Student: The target is a bacterial restriction endonuclease: MKLFFRPKKVKMAPADIEHALAFAQQVVPTVNYLDSNQSNQLKILDDHFVSKIGEEAVRKVFVSLGCAVVGPDYDVYEGRRKSWAEDLFVEGTPLAVKTQKRTAANRYGLSWTFQNSPKRRDPVLQSPDAWVCFVLCNDHAGQYDCVVLPPVRVGELRFREPRLAHLKGKKKVVYFEDLKPRFGK

The starting minibinder is: MTEEEKLKAFVEEFDRRLKQAVKDGKTREFLTNFSEKAKAEVSNHPVAVLLMTKITKAILKKLN

Backbone model:
Amino acid sequence: MKLFFRPKKVKMAPADIEHALAFAQQVVPTVNYLDSNQSNQLKILDDHFVSKIGEEAVRKVFVSLGCAVVGPDYDVYEGRRKSWAEDLFVEGTPLAVKTQKRTAANRYGLSWTFQNSPKRRDPVLQSPDAWVCFVLCNDHAGQYDCVVLPPVRVGELRFREPRLAHLKGKKKVVYFEDLKPRFGK
Amino acid sequence: MTEEEKLKAFVEEFDRRLKQAVKDGKTREFLTNFSEKAKAEVSNHPVAVLLMTKITKAILKKLN
């Protein structure tokens, strides 16, 4: 995997947006809408959409560096969860992708979360040699252009507790303030 | 109010009005007249447009 050492800006084309929307539509089933909370459905759809935008942005960066990339995985696995799914493979190297929207960053600080509850633990947290790529998605006026940060090994990350009390014990957080010294200040 | 909070409130109001239209027996009229206005109001938020389209299609399918 060819490495890069400075953040990369990536434009997301309308086709990329449409592809991620189609995925979110297929993955999130239509429930009885009269009995469900539609703002919760909006959040679930958005989470799937933003994840695919970020993965596609990372793919674009590595393709532009001349790497062969496998993924993102746009398949839908009904009734089955992809247990050990890496988001991408870059020349055979597994690469996890974590994406935050700018609107979330403005509210909660620029940061990325990993599941860490007894029922759901991100397997990457147990893999210090694994690679993670962090993405900031600039969601503005129907555009989703991204900033892709250089990949980092999990063992080099500083994990903190979330600032929000209801997330403590459920998630681990990586703050950009702990990452930026690595990017050639 | 943040942009995300305004969007959430708009989706909740759409949901409330839709459920009232169902109670009043005016579901098709509501979806025909309001859903395009609602999608226009949130046109900068493709996921919200997607949600409203999914809801509209699901309800209209049941009515037919």

Tutor: Every structure and binding verdict here comes from computation rather than experiment.

Student: Binder I59, in helix 3, has no steady target contact. With I59->L, would the binder hold on more firmly?

Tutor: No, far less firmly, by prediction. The mutant has no reliable bound pose, which the contacts don't explain.

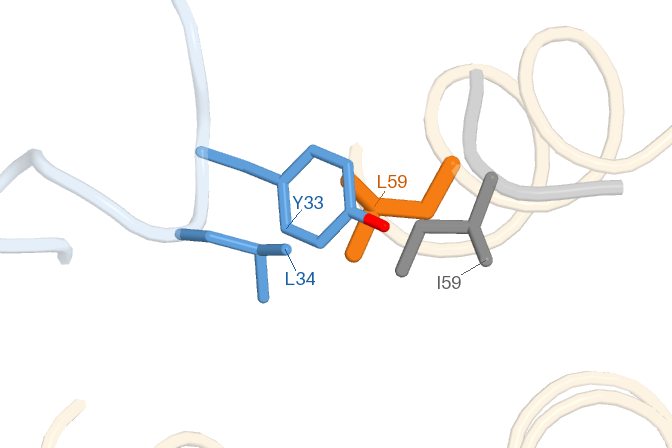
I59->L overlaid on the incumbent's pose, with the old side chain gray, the new one orange, and target Y33 and L34 blue. In every panel, a dashed line is a polar contact in that particular model; the discussion ignores those that don't recur across predictions.

Student: Neighbouring A58 grazes target T30. Is the A58->I mutant a stronger binder than the incumbent?

Tutor: No, it is predicted to be far weaker, with no convincing placement. Perhaps branched isoleucine needs more room than alanine leaves.

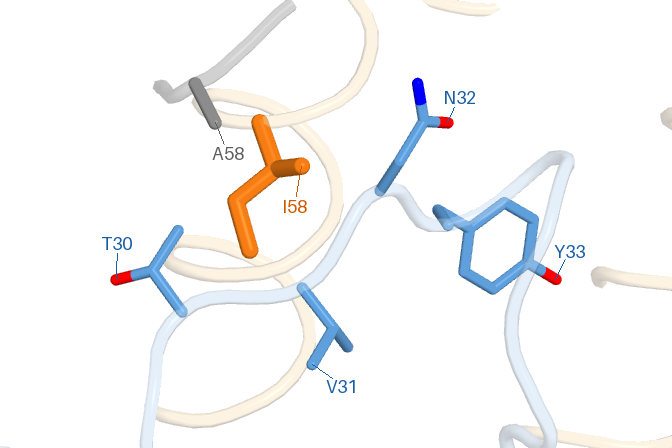
A58->I beside target T30, V31, N32 and Y33.

Student: In helix 1, E12 hydrogen-bonds to target S39, and V22 rests against target L34. Are E12->T and V22->Y likely to strengthen binding?

Tutor: No, they are expected to weaken it. Y22 keeps its contact, but T12 scarcely reaches S39. The missing hydrogen bond may matter, though neither mutation is isolated.

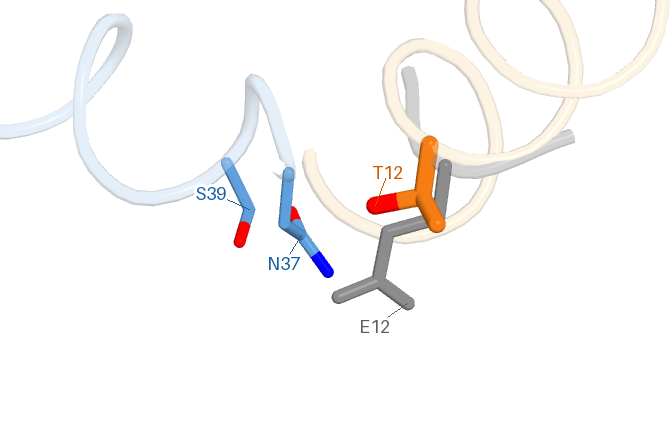
E12->T near target N37 and S39.

Student: L50, in helix 3, lies against target L21 and Q25. Is binding preserved with L50->G?

Tutor: No, predicted binding is reduced. G50's backbone hydrogen-bonds to Q25, but the side-chain packing disappears, and binder P46 loses L21 too. Glycine probably leaves a gap and may loosen the helix.

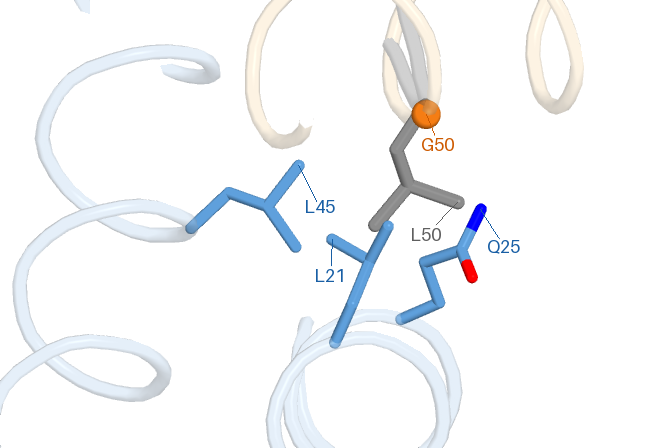
L50->G with target L21, Q25 and L45.

Student: E12 both touches and hydrogen-bonds to target S39. Would E12->D make a stronger or weaker candidate?

Tutor: Stronger, the predictions suggest, and it becomes the incumbent. D12 keeps the S39 bond, while binder D15 gains one to the backbone of target Q38. The shorter carboxylate side chain may let helix 1 settle closer.

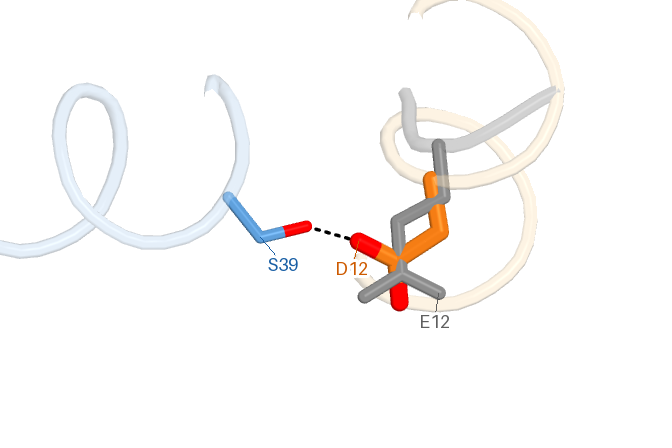
E12->D beside target S39.

Student: D12 bonds to target S39, while loop residue N44 touches target A141 and bonds backbone to backbone with G142. Would D12->K and N44->K give a firmer hold?

Tutor: No, the modelled hold is far weaker. K44 keeps the loop contacts, but K12 only brushes S39, and binder D15's bond and L51's packing with target Q38 vanish. Long, positive lysine seems a poor substitute for aspartate, although K44 may contribute.

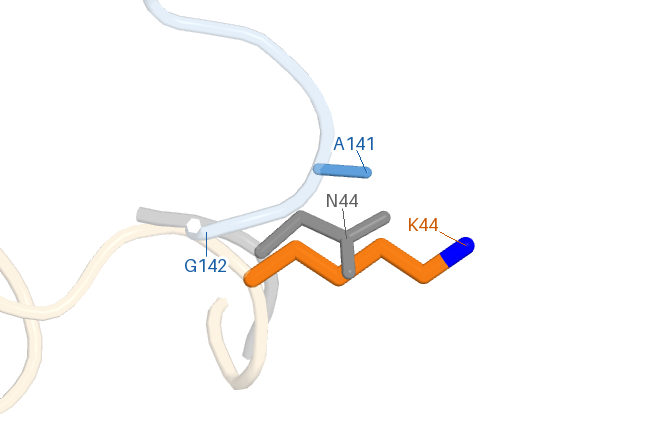
N44->K beside target A141 and G142.

Student: K54, in helix 3, leans on target Q25 and hydrogen-bonds to its backbone and to T30. Does K54->L, together with N44->K in that loop, bind better than the incumbent?

Tutor: No, computed binding is weaker. The loop contacts again survive, and L54 still touches Q25 but cannot make lysine's hydrogen bonds. Either mutation could be responsible.

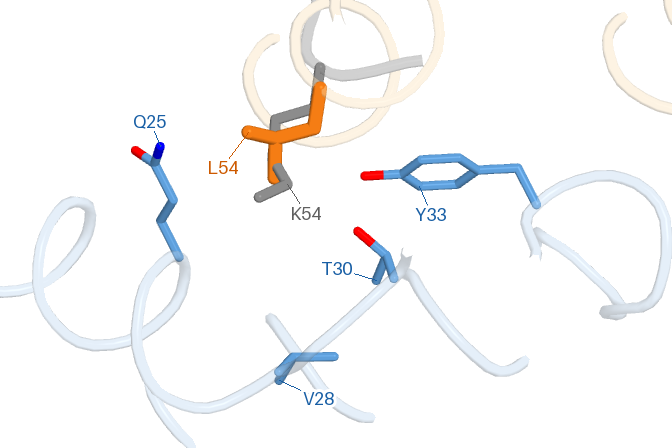
K54->L among target Q25, V28, T30 and Y33.

Student: D12 bonds to target S39, and D15 touches target Q38 and bonds to its backbone. Are D12->A and D15->Y likely to help?

Tutor: No, they greatly weaken predicted binding, leaving no trustworthy pose. Alanine removes a hydrogen-bonding group, and tyrosine may crowd the target around Q38.

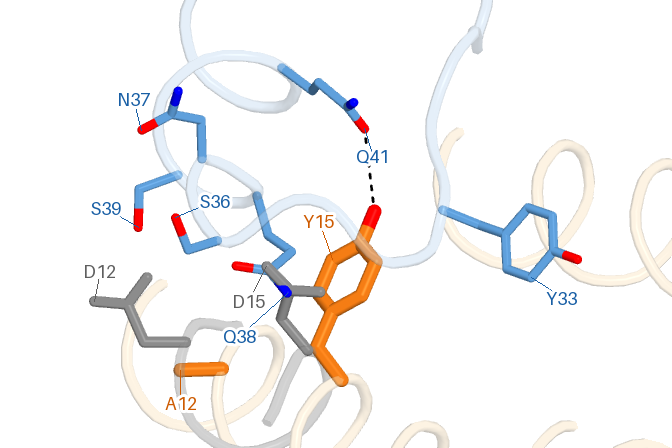
D12->A and D15->Y near target Y33, S36, N37, Q38, S39 and Q41.

Student: Binder F34, in helix 2, has no steady target contact, while K54 bonds to target Q25 and T30. Is binding preserved with F34->Y and K54->M?

Tutor: Preserved and improved, by prediction, so both carry forward. M54 nestles against target Q25 and L45, and Y34 stays off the interface. Binder L18 gains target L34, while binder E5 loses a salt bridge to target R107. Flexible methionine may repay the lost hydrogen bonds with nonpolar packing, though Y34 could help indirectly.

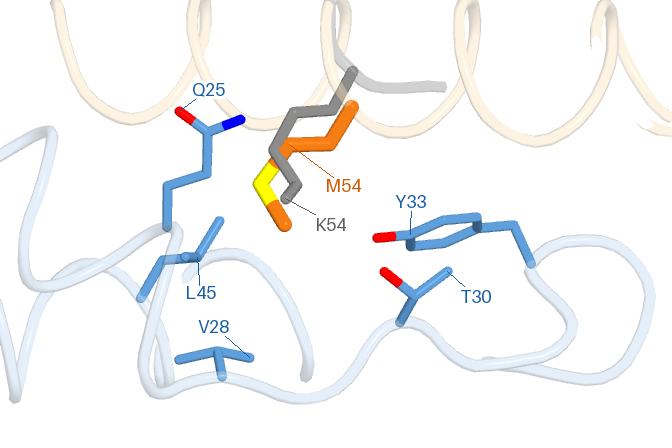
K54->M among target Q25, V28, T30, Y33 and L45.

Student: L18, in helix 1, now meets target L34, and I55, in helix 3, meets target Y33 and Q38. Would L18->D with I55->V be stronger or weaker?

Tutor: Much weaker in the model, with no dependable docking. Aspartate puts charge against a nonpolar patch and valine shortens a packing side chain, so both are plausible causes.

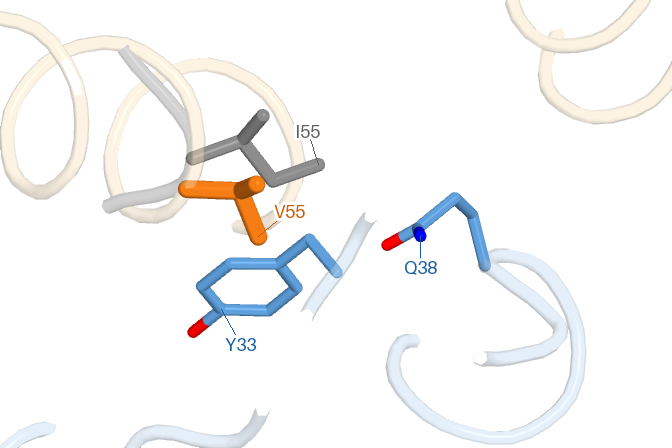
I55->V overlaid on the incumbent's pose, beside target Y33 and Q38.

Student: P46, early in helix 3, sits against target L21, G142 and Y144. Would P46->F hold more firmly, paired with L18->I beside target L34?

Tutor: No, the predicted hold is far looser, and no clear pose emerges. Phenylalanine may overfill proline's niche, though isoleucine's different branching could also hurt.

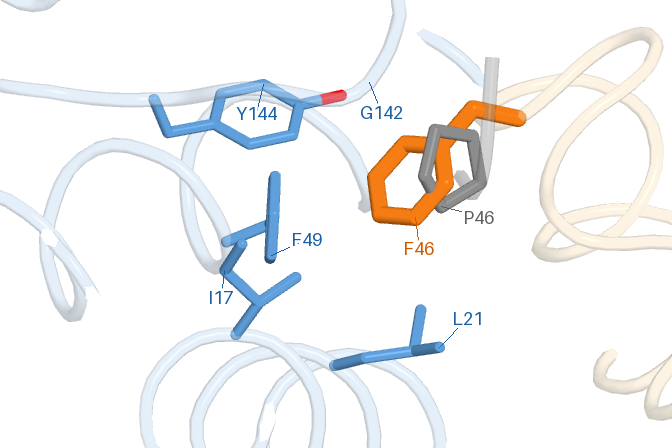
P46->F with target I17, L21, F49, G142 and Y144.

Student: L51, in helix 3, presses against target Q38, L42 and L45. Is the L51->S mutant stronger than the incumbent?

Tutor: No, it is computed to be far weaker. S51 only skims target Q41, L42 and L45. Small, polar serine apparently cannot cover those leucines, and a new bond from binder D15 to target Q38 doesn't compensate.

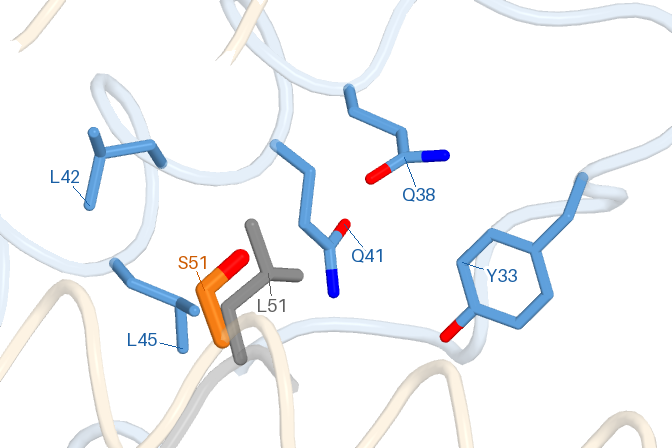
L51->S facing target Y33, Q38, Q41, L42 and L45.

Student: K8, in helix 1, touches target S39, and L50 covers target L21 and Q25. Are K8->S and L50->Q likely to strengthen binding?

Tutor: No, expected binding falls sharply. S8 hardly reaches S39, Q50 hydrogen-bonds to Q25 but gives up L21, and binder L51 loses target L45. As with glycine, a polar bond at 50 seems a poor trade for leucine's packing, though S8 may share the blame.

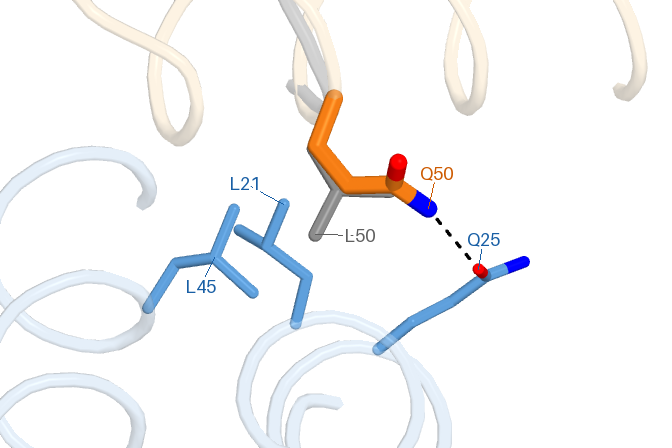
L50->Q with target L21, Q25 and L45.

Student: E4, early in helix 1, grazes target T103 and R107. Is binding preserved with E4->M?

Tutor: Yes, essentially preserved in the model, and the incumbent stays. M4 reaches target L42 and D46, but binder L7 loses L42, and binder L18 and K19 lose target L34. These losses may cancel gains here and elsewhere.

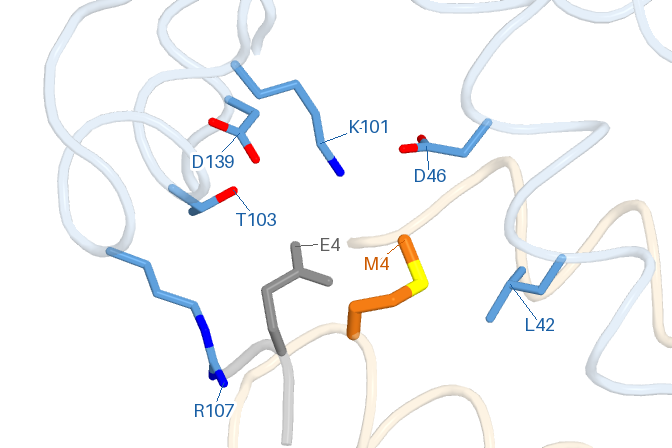
E4->M near target L42, D46, T103 and R107.

Student: K19, in helix 1, touches target L34 and bonds to S36's backbone; M54 touches target Q25 and L45. Would K19->Q with M54->L be stronger or weaker?

Tutor: Weaker, by prediction. Q19 bonds to L34's backbone instead, binder V22 loses L34, and L54 swaps L45 for target Y33. Leucine may suit 54 less than methionine does, but it never appears alone.

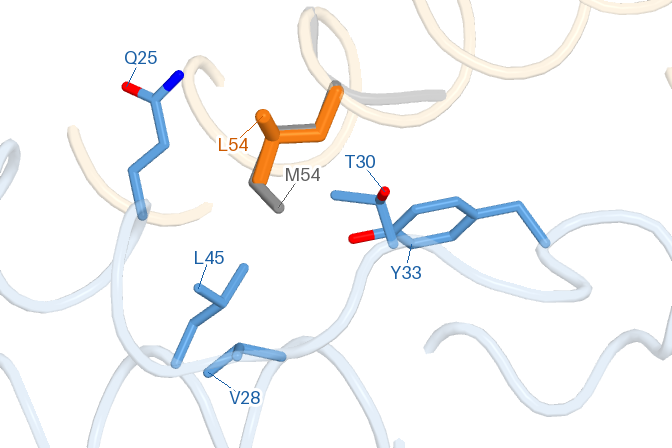
M54->L among target Q25, V28, T30, Y33 and L45.

Student: E5, in helix 1, brushes target R107, and K19 holds target L34 and S36. Would E5->P and K19->S tighten the grip?

Tutor: No, the modelled grip loosens. P5 still brushes R107, while S19 has no lasting contact. Serine's short reach or proline's strain on the helix could explain it.

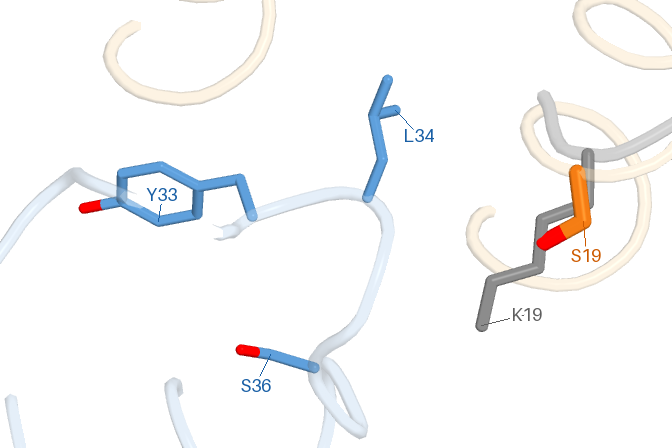
K19->S near target Y33, L34 and S36.

Student: K8 rests on target S39, and D15 on target Q38. Is the mutant with K8->T and D15->G stronger than the incumbent?

Tutor: Yes, it is predicted to be stronger, and it takes over. T8 keeps S39, and G15 lightly touches target D35, S36 and Q38. Binder D12 now meets target N37 and bonds to the backbones of Q38 and S39, although binder L18 and K19 lose target L34 and K19 loses its S36 bond. Removing a side chain at 15 may let D12 approach more closely, but T8 could contribute.

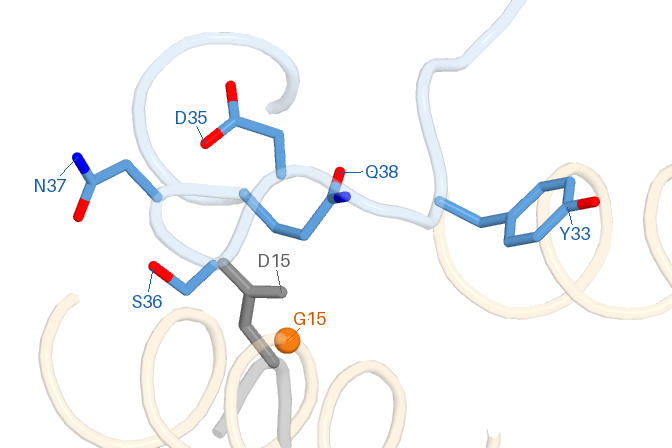
D15->G beside target Y33, D35, S36, N37 and Q38.

Student: Binder E41, in helix 2, has no steady target contact. Is E41->Q likely to strengthen binding?

Tutor: No, it is predicted to be neutral, so the incumbent remains. The glutamine makes no steady contact either, suggesting this charge matters little.

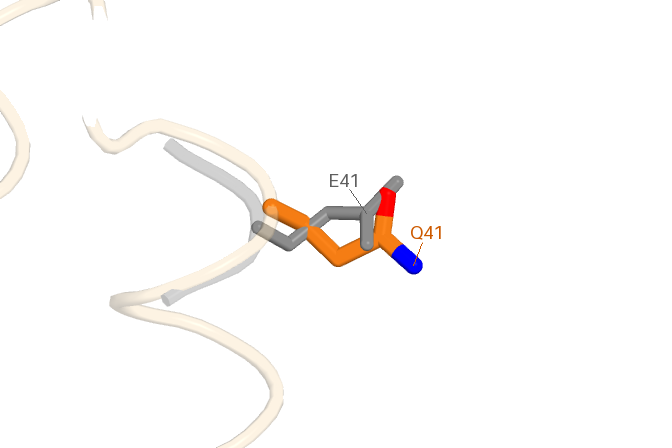
E41->Q, with no target residue close enough to draw.

Student: Which design is best overall?

Tutor: The one carrying K8->T, E12->D, D15->G, F34->Y and K54->M, predicted to bind far better than the start, with a confidently modelled interface: MTEEEKLTAFVDEFGRRLKQAVKDGKTREFLTNYSEKAKAEVSNHPVAVLLMTMITKAILKKLN

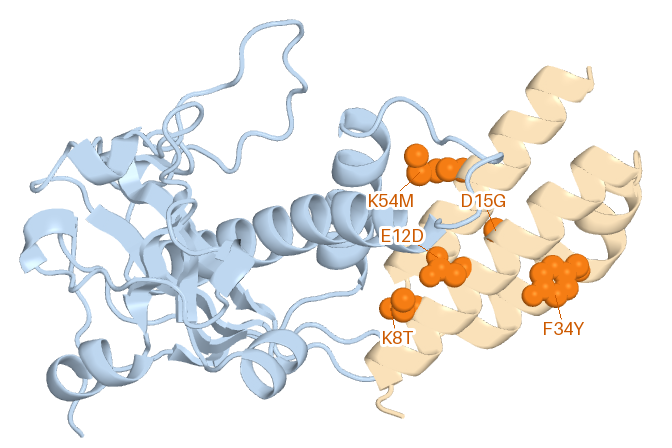
The final complex, with the target pale blue, the binder pale orange and side chains changed from the start as orange spheres.

Student: What does this target want from a binder?

Tutor: The predictions favor a nonpolar face on helix 3: P46, V47, L50, L51, M54 and I55, covering the target around L21, Q25, V31, Q38, L42 and L45. The leucines at 50 and 51 have the clearest support, from single mutations. On helix 1, they favor aspartate at 12, bonding to target S39 and the nearby backbone, with L18 and V22 against target Y33. T8 with G15, and Y34 with M54, are supported only as pairs.

They disfavor small or polar replacements at 50 and 51, isoleucine at 58 and leucine at 59. Paired mutations also caution against losing the carboxylate at 12, adding charge at 18, or placing large aromatic rings at 15 or 46.